# A minibinder against the ChsH2 C-terminal OB-fold domain-containing protein

Target, a ChsH2 C-terminal OB-fold domain-containing protein from Actinomycetes (possibly a single domain of it): MSEQKVSRLGPWVERPFPPLLPEIVPFWEGLRRHEFRLVKCRRCGACYYPYTVCVRHADIPDFDEMEWAPTSGRGTVFAHLTVHKVVDPAFQPDLPYVLALIELDEGPLFATRIVDCDPQDVRIGRRAAVKYHDVPGQDRTLPFFVLQD

Starting binder: GLARRKRLAARMFRPEGYDFIDDDDNIIIKEVDGKDIVYVFIGGDDDFDFDEDEIDEDDDYYVYYADLEAR

In silico complex, binder last:
Amino acid sequence: MSEQKVSRLGPWVERPFPPLLPEIVPFWEGLRRHEFRLVKCRRCGACYYPYTVCVRHADIPDFDEMEWAPTSGRGTVFAHLTVHKVVDPAFQPDLPYVLALIELDEGPLFATRIVDCDPQDVRIGRRAAVKYHDVPGQDRTLPFFVLQD
Amino acid sequence: GLARRKRLAARMFRPEGYDFIDDDDNIIIKEVDGKDIVYVFIGGDDDFDFDEDEIDEDDDYYVYYADLEAR
């Protein structure tokens, strides 16, 4: 019996990875440790993704006031779409899958895939939390999100 | 509006390795039965001209969207 359709990661095949920008290497290092890191202002605690100076204290922009800090990895669905067709064979086994912007509890909007759910259950305002996917055979971890109660 | 919805869609596709997607050049949104259907067009060579009236699913990358509203 075929299971009900769910947004899921299909069998892993070689596929493009998000670009590894030098300024966000600490974010990716954190993911390998199953930590969700954001750039955080030492003065006021405001968090940013992927990388910037604090906009609340921008009278003298200073990257030395910013540090990478572990954060909750939780947020709410801000926007979403369901992918029904893709030409790249690497992603075809995943169909249908959900892409989303998650408004993290710390403030930033984070683009990711929501997995392990019926796409119809994804609604604006639903809670979601990071699920770390360790890519088999590679030194990469991807930050997917799952719906929470 | 339309421009905002294109920007949100483009942003959601960036982690999938589509950092070249530009909401003005690669994304078409059509409303069908009250839903936004998002087509993302990925050309294969420099001479390719995109024509919204002649979309061919076999030539390009296409994505359907059910709900793109934000809080």

The site centred on a strand of the target running from F78 to V86, together with the neighbouring strand residues Y97, L99, L101, E103, A111 and R113. At its margins lay the helical F91 and the loop residues V87 and I124. The binder had 71 residues, so all higher numbers in this account belong to the target.

In the starting design, helix 1 laid L8, R11, M12, F13 and P15 against a largely nonpolar surface, and E16 formed a salt bridge with R113. Two loop residues added further salt bridges, E57 with K85 and R71 with E103. All structures and binding outcomes described here were computed, and none was measured. Each step applied several mutations to the current lead, the best design up to that point, and was judged against it.

## Helix 1 and the flanking loops

Modeling suggested that, upon R11→M + Y61→N + Y62→E in step 1, the binder retained about the same affinity for the target. R11 of helix 1 had rested against L101 and L109 and hydrogen-bonded to the L109 backbone, whereas methionine kept only the L101 contact. In the loop, N61 brushed V87, and E62 gave up the tyrosine's marginal contact with K85. The arginine's hydrogen bond therefore seemed dispensable. The starting design remained the current lead.

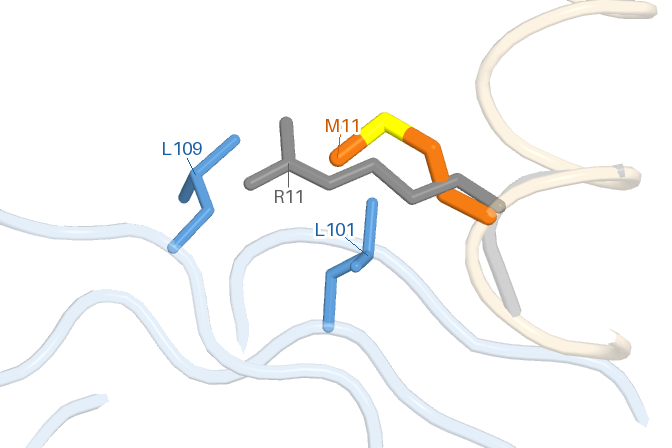
R11→M beside target L101 and L109, with the old side chain in gray, the new one in orange and target residues in blue. Each close-up shows one of several predicted models, with close polar atoms joined by dashes; the text goes by what most predictions agree on, which may be fewer bonds.

In step 2, Y18→E + R71→M was predicted to destabilize the complex severely. The variant could not be placed on the target with confidence, so its contacts were unknown. Y18, in the loop after helix 1, had grazed D88 and F91, while the terminal R71 had paired with E103 and leaned on I124. Methionine cannot form that salt bridge, and a glutamate near D88 might have been repelled. Either change could have been responsible, and neither was kept.

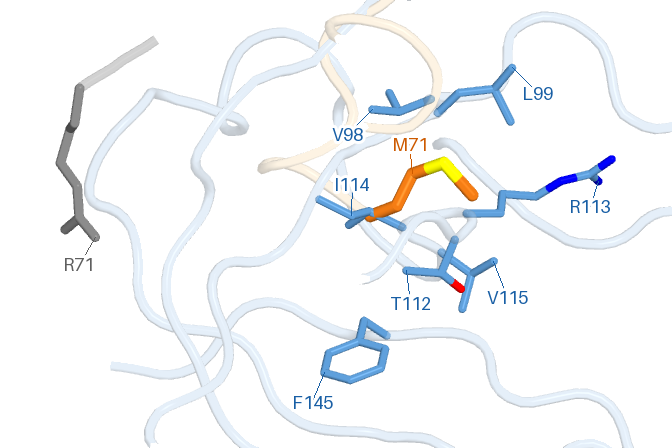
R71→M, with the variant laid onto the earlier design's pose, shown with target residues including L99, R113, I114 and F145.

For the R11→E + Y62→V + D67→E variant of step 3, the interface was predicted to bind better. D67, in strand 3, had made only glancing contact with H80 and L81. E67 instead formed a backbone-to-backbone hydrogen bond with T82 and lay against H84, which suggested a better seating of strand 3 along the target strand. V62 gained a backbone hydrogen bond to K85, and E11 kept the L101 contact but lost L109.

Elsewhere, L8 reached F78, V38 reached L81 and E16 hydrogen-bonded to Y97, although F13 lost V83. The gain could not be assigned to one mutation, and all three passed into the current lead.

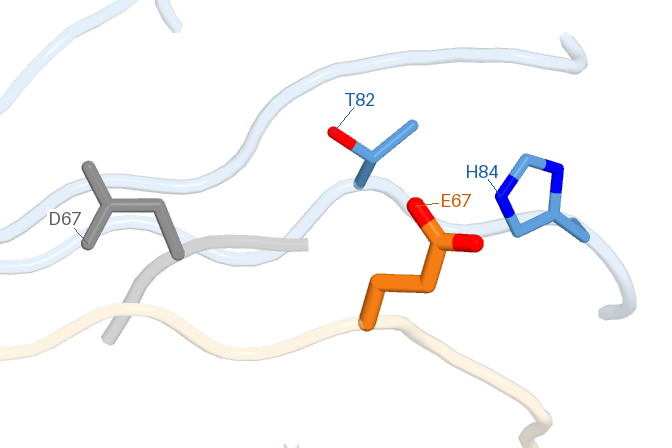
D67→E with target T82 and H84, the old binder laid onto the new pose.

Modeling of step 4 suggested that, upon E16→R + E57→L + V63→L, the binder lost affinity. E16 of helix 1 had contacted F91, Y97 and L99, with a hydrogen bond to Y97 and a salt bridge to R113. Arginine held none of these. By contrast, L57 preserved the backbone hydrogen bond to K85, and L63 in strand 3 preserved both backbone pairing and packing with V87. The likeliest cause was thus the positive charge brought opposite R113, though it was not tested alone. The variant was set aside.

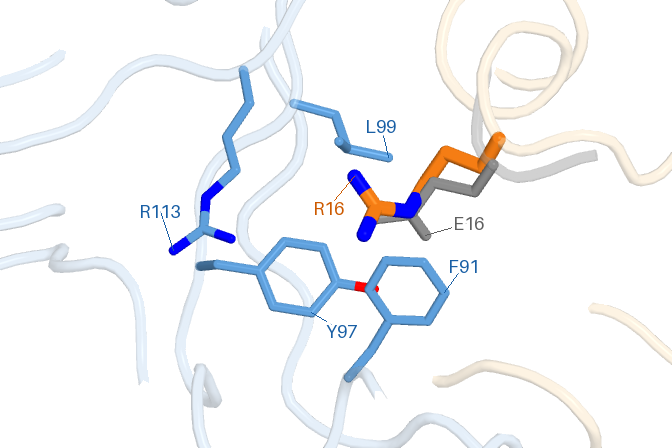
E16→R with target F91, Y97, L99 and R113.

The computed outcome of P15→A + Y64→A, in step 5, was a more stable complex. A15 touched A111 just as proline had, and alanine generally suits a helix better because it has a backbone NH to donate. In strand 3, the tyrosine's packing against V86 dwindled to light contact of A64 with K85 and V86. F13 recovered V83 and D58 formed a salt bridge with K85, while the hydrogen bonds from E16 to Y97 and from D59 and V62 to K85 disappeared. This mixed exchange did not clearly explain the gain, although a more regular helix or relief of crowding may have contributed. Both alanines were carried forward.

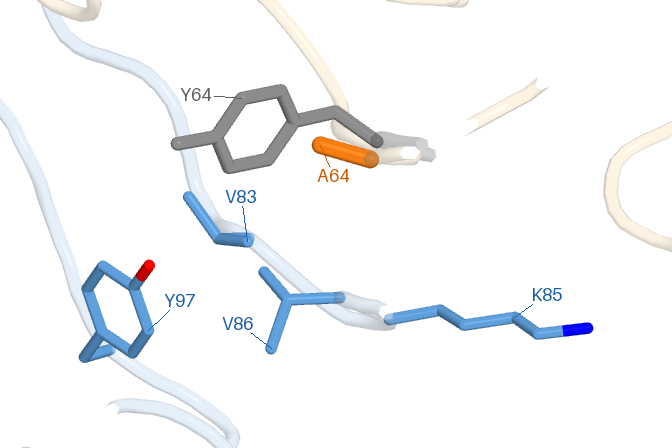
Y64→A with target V83, K85, V86 and Y97.

## The helix 1 face and the strand 3 edge

For the E11→V + M12→I + E67→N + E69→Y variant of step 6, the interface was expected to bind far worse. M12 had spanned A79, H80, L81, L99, A100 and L101, but the shorter, branched isoleucine reached only the leucines. V11 merely skimmed L101 and A111. In strand 3, E69 had bonded to H80 through both backbone and side chain, whereas Y69 only grazed F78 and I124. N67 paired with H80 in place of T82, implying that the strand had slipped out of register.

The contacts of E16 with F91, V38 with L81 and D58 with K85 also vanished. With both helix and strand disturbed, no single cause could be identified, and the current lead stood.

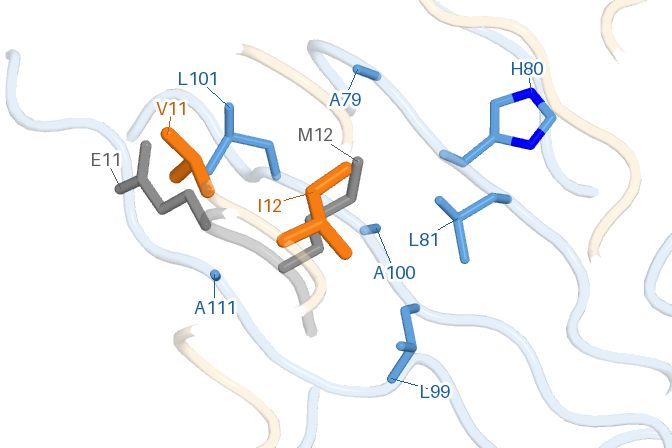
M12→I and E11→V with target A79, H80, L81, L99, A100, L101 and A111.

Modeling suggested that, upon F13→N + V63→R + A70→P in step 7, the binder lost much of its affinity. The F13 ring had covered L81, V83 and L99, a nonpolar patch poorly suited to asparagine, which kept only a faint contact with L99. P70, at the end of strand 3, lost the alanine's contact with A79, while R63 maintained the pairing and packing with V87.

L8 moved from F78 and L101 to A79, and V38 left L81. New contacts of A15 with T112 and Y18 with F91 evidently did not compensate. Loss of the ring and a proline in the strand were both plausible causes, and none of the mutations was retained.

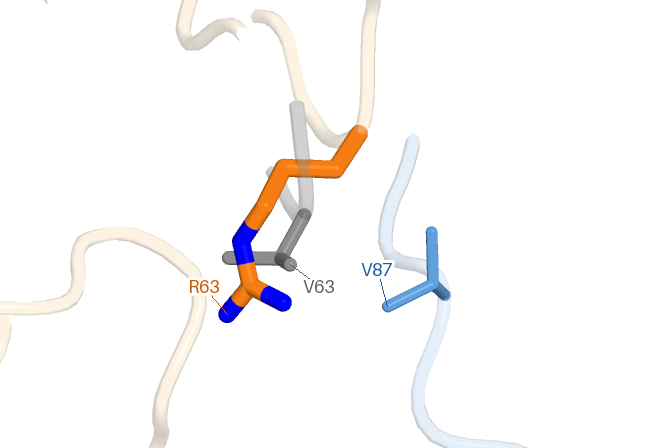
V63→R beside target V87.

In step 8, R5→Y + Y18→F + D49→E + F50→I was predicted to stabilize the complex. Y18 had hovered at the edge of V86, F91 and Y97, whereas F18 settled against V86. Removing the hydroxyl may have let the ring sit more comfortably on this nonpolar side chain. Position 5 in helix 1 and loop positions 49 and 50 had no lasting target contact before or after, though indirect effects could not be excluded. The D58 salt bridge with K85 was lost, and so appeared inessential. The variant became the current lead.

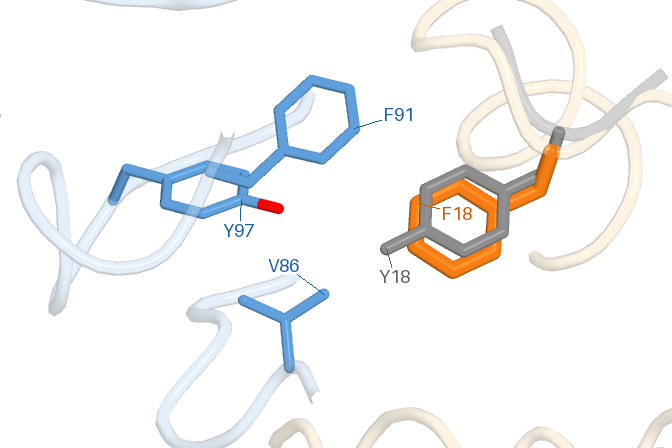
Y18→F with target V86, F91 and Y97.

## Strands 1 and 2 and the connecting loops

For the I28→V + I55→V + D60→P variant of step 9, the interface was predicted to bind about as well as before. Position 28 in strand 1 and loop positions 55 and 60 stayed clear of the target with either side chain. E16 gained a contact with Y97 without evident benefit, and the current lead was unchanged.

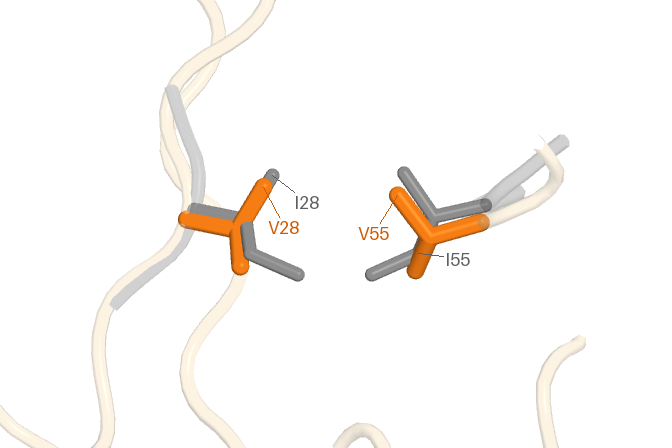
I28→V and I55→V, with no target residue close enough to be drawn.

Modeling of step 10 suggested that, upon I29→V + D36→L + F48→E, the binder essentially kept its affinity. These residues lay in strand 1, strand 2 and a loop, respectively, and none engaged the target in either design. That probably explained why even exchanges between charged and nonpolar side chains were tolerated. They were not adopted.

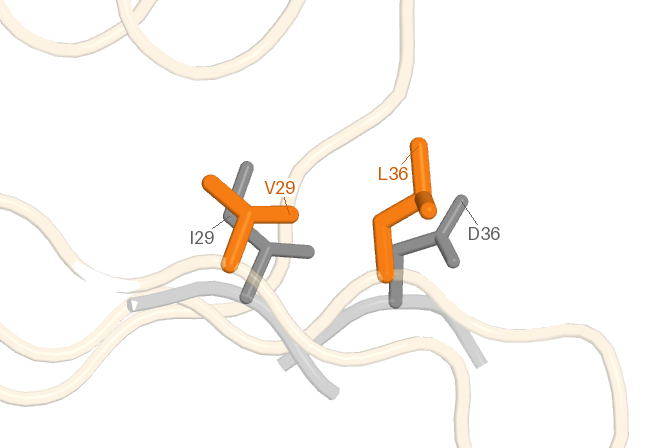
I29→V and D36→L, with no target residue near enough to appear.

In step 11, E31→V + I37→V left the computed stability of the complex about the same. Neither position 31 in strand 1 nor position 37 in strand 2 made a persistent contact with the target, before or after. Valine suits a strand, but here it offered the interface nothing new, and the current lead was retained.

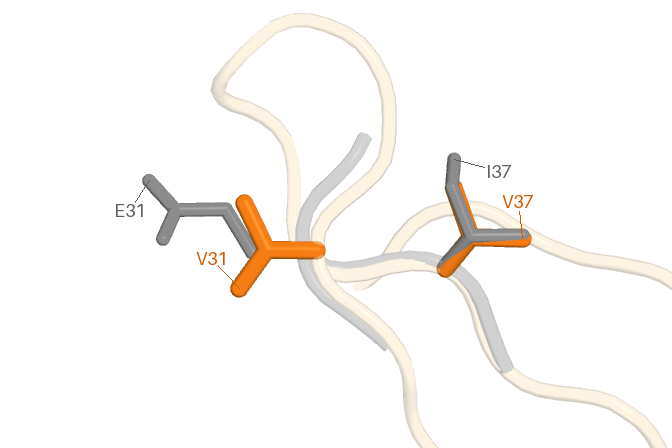
E31→V and I37→V, shown without target residues because none lies close enough.

## Strand 3 and the adjoining helix

For the A15→L + E69→S variant of step 12, the interface was predicted to bind worse. S69 preserved backbone pairing with H80 and contact with H80 and I124, but lacked the glutamate's side-chain hydrogen bond to the histidine. L15 extended from A111 to T112, and E16 gained Y97. The added contacts thus brought no net benefit. Either the missing hydrogen bond or the extra bulk in the helix could have accounted for the decline, and the variant was dropped.

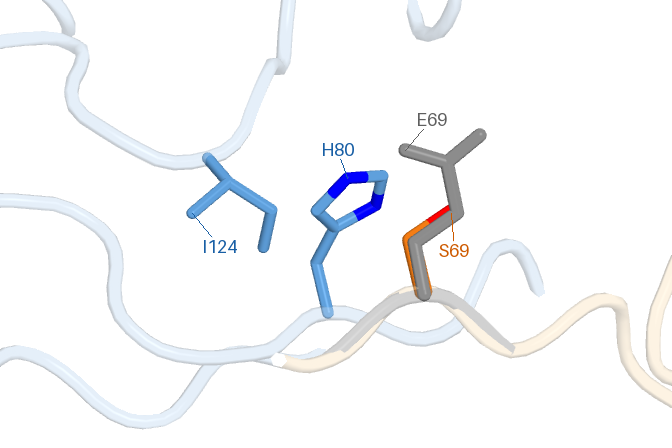
E69→S with target H80 and I124.

Modeling suggested that, upon R4→W + L68→S in step 13, the binder suffered a large loss of affinity. W4, early in helix 1, lay against F78, which arginine had only brushed. In strand 3, however, L68 had packed against L81, and the small, polar serine scarcely reached H80 or L81. A66 also lost L81, E69 lost its backbone pairing with H80, and E16 lost F91. The leucine may therefore have anchored this stretch of strand, although a contribution from the tryptophan could not be ruled out. Neither mutation was kept.

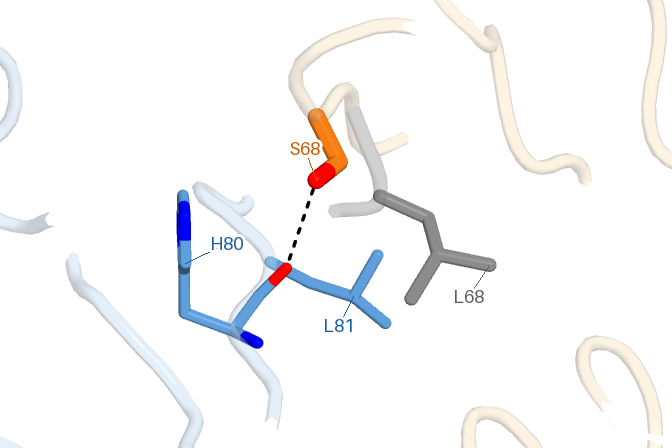
L68→S with target H80 and L81.

The predicted outcome of E67→D + L68→K, in step 14, was a greatly destabilized complex. The binder shifted on the target, and the charged K68 made no stable contact where leucine had met L81. D67 gave up T82 and H84, instead hydrogen-bonding to H80 and resting against H80 and I124. V63 lost its pairing and packing with V87, and E16 lost F91, while Y61 and V62 found K85 and V86, respectively. Strand 3 appeared to have slid along the target, consistent with a need for nonpolar packing at position 68, a preference for glutamate at 67, or both. The current lead stood.

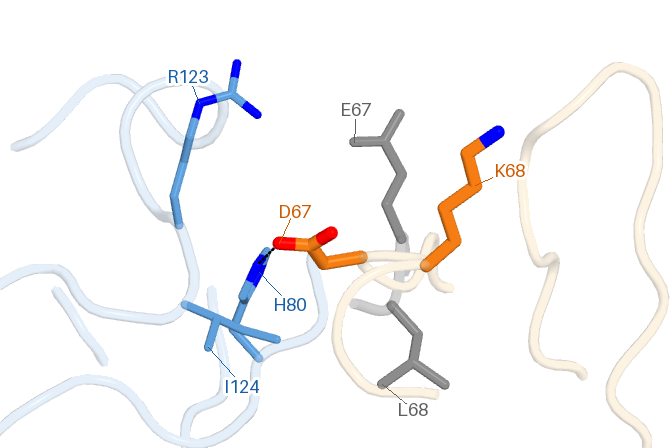
E67→D and L68→K with target H80, R123 and I124, the old binder laid onto the new pose.

For the F13→V + A66→Y variant of step 15, the modelled interface bound far worse. Like asparagine earlier, valine at position 13 abandoned L81 and V83 and only grazed L99, suggesting that nonpolar character without the ring's reach was insufficient. A66 of strand 3 had fitted against L81 and V83, whereas the much larger tyrosine lay against H80 and L81. Y65 lost its backbone bond to K85, E67 lost H84 and V38 lost L81, as might follow if the tyrosine had displaced the strand. The two effects could not be separated, and the variant was discarded.

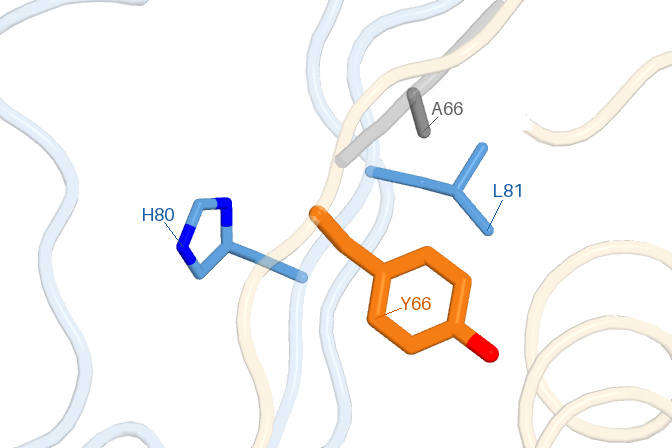
A66→Y with target H80 and L81, the old binder laid onto the new pose.

Modeling of step 16 suggested that, upon E11→Q + V63→A + L68→S, the binder's affinity fell sharply. Q11 kept the L101 contact, but strand 3 changed register. A63 paired with H84 and K85 rather than V87, and Y65 moved from H84 and K85 to T82. S68 left L81 for a weak contact with I124, and V38 also lost L81, while I42 reached V87 and V62 reached V86. Every variant that replaced L68 had shown disrupted strand pairing, which made that loss a leading explanation, although the smaller side chain at 63 may have added to it. These mutations were not carried forward.

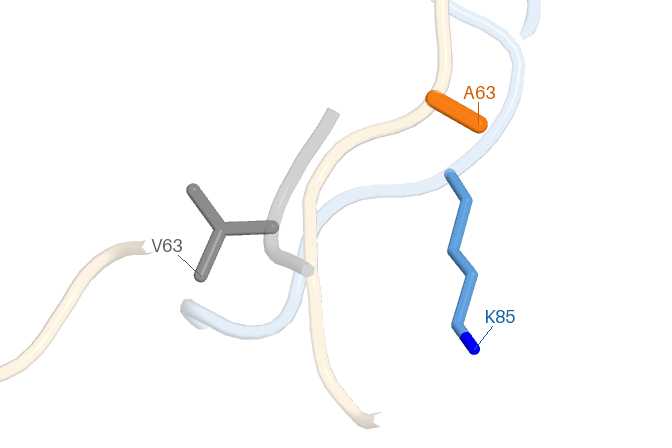
V63→A with target K85, the old binder laid onto the new pose.

## The complex as a whole

The best design overall was that of step 8, which carried R5→Y + R11→E + P15→A + Y18→F + D49→E + F50→I + Y62→V + Y64→A + D67→E. It was predicted to bind far better than the starting design, with a confidently modelled interface.

Final binder: GLARYKRLAAEMFRAEGFDFIDDDDNIIIKEVDGKDIVYVFIGGDDDFEIDEDEIDEDDDYVVAYAELEAR

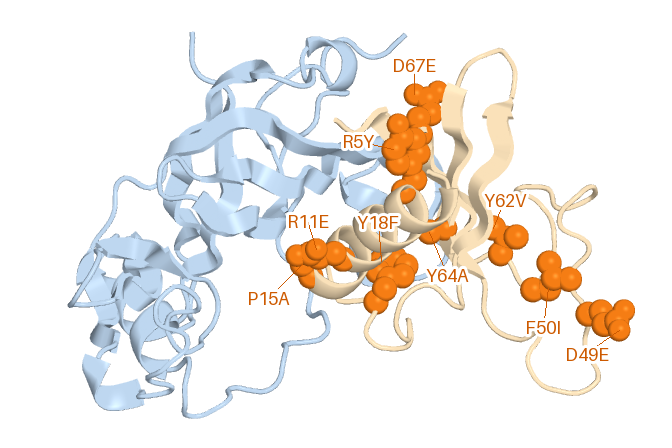
The whole final complex, with the target in pale blue, the binder in pale orange and side chains that differ from the start as orange spheres.

The predictions favored a binder that covered the nonpolar surface around L81, V83, L99 and L101 while pairing a strand along the target's F78 to V87 edge. Because mutations always came in groups, the preferences at individual positions remained inferences.

On helix 1, the favored residues were leucine at 8 against F78 and L101, a long, flexible methionine at 12, and an aromatic ring at 13 over L81, V83 and L99. A small alanine at 15 faced A111, and an acidic residue at 16 met R113. Just beyond the helix, phenylalanine at 18 suited V86.

Along the paired edge, the favored register matched the backbones of V63 with V87, Y65 with H84 and K85, E67 with T82, E69 with H80 and R71 with F78. It went with a small side chain at 66 and leucine at 68 against L81, glutamate at 67 beside H84, glutamate at 69 hydrogen-bonding to H80, and a positive charge at 71 for E103.

The predictions disfavored variants with shorter side chains at 12 or 13, a positive charge at 16, an acidic residue at 18, bulk at 66, a polar or charged residue at 68, proline at 70 or no charge at 71. Mutations confined to positions away from the target made little computed difference, whereas those accompanied by a slip of strand 3 out of register were consistently among the most costly.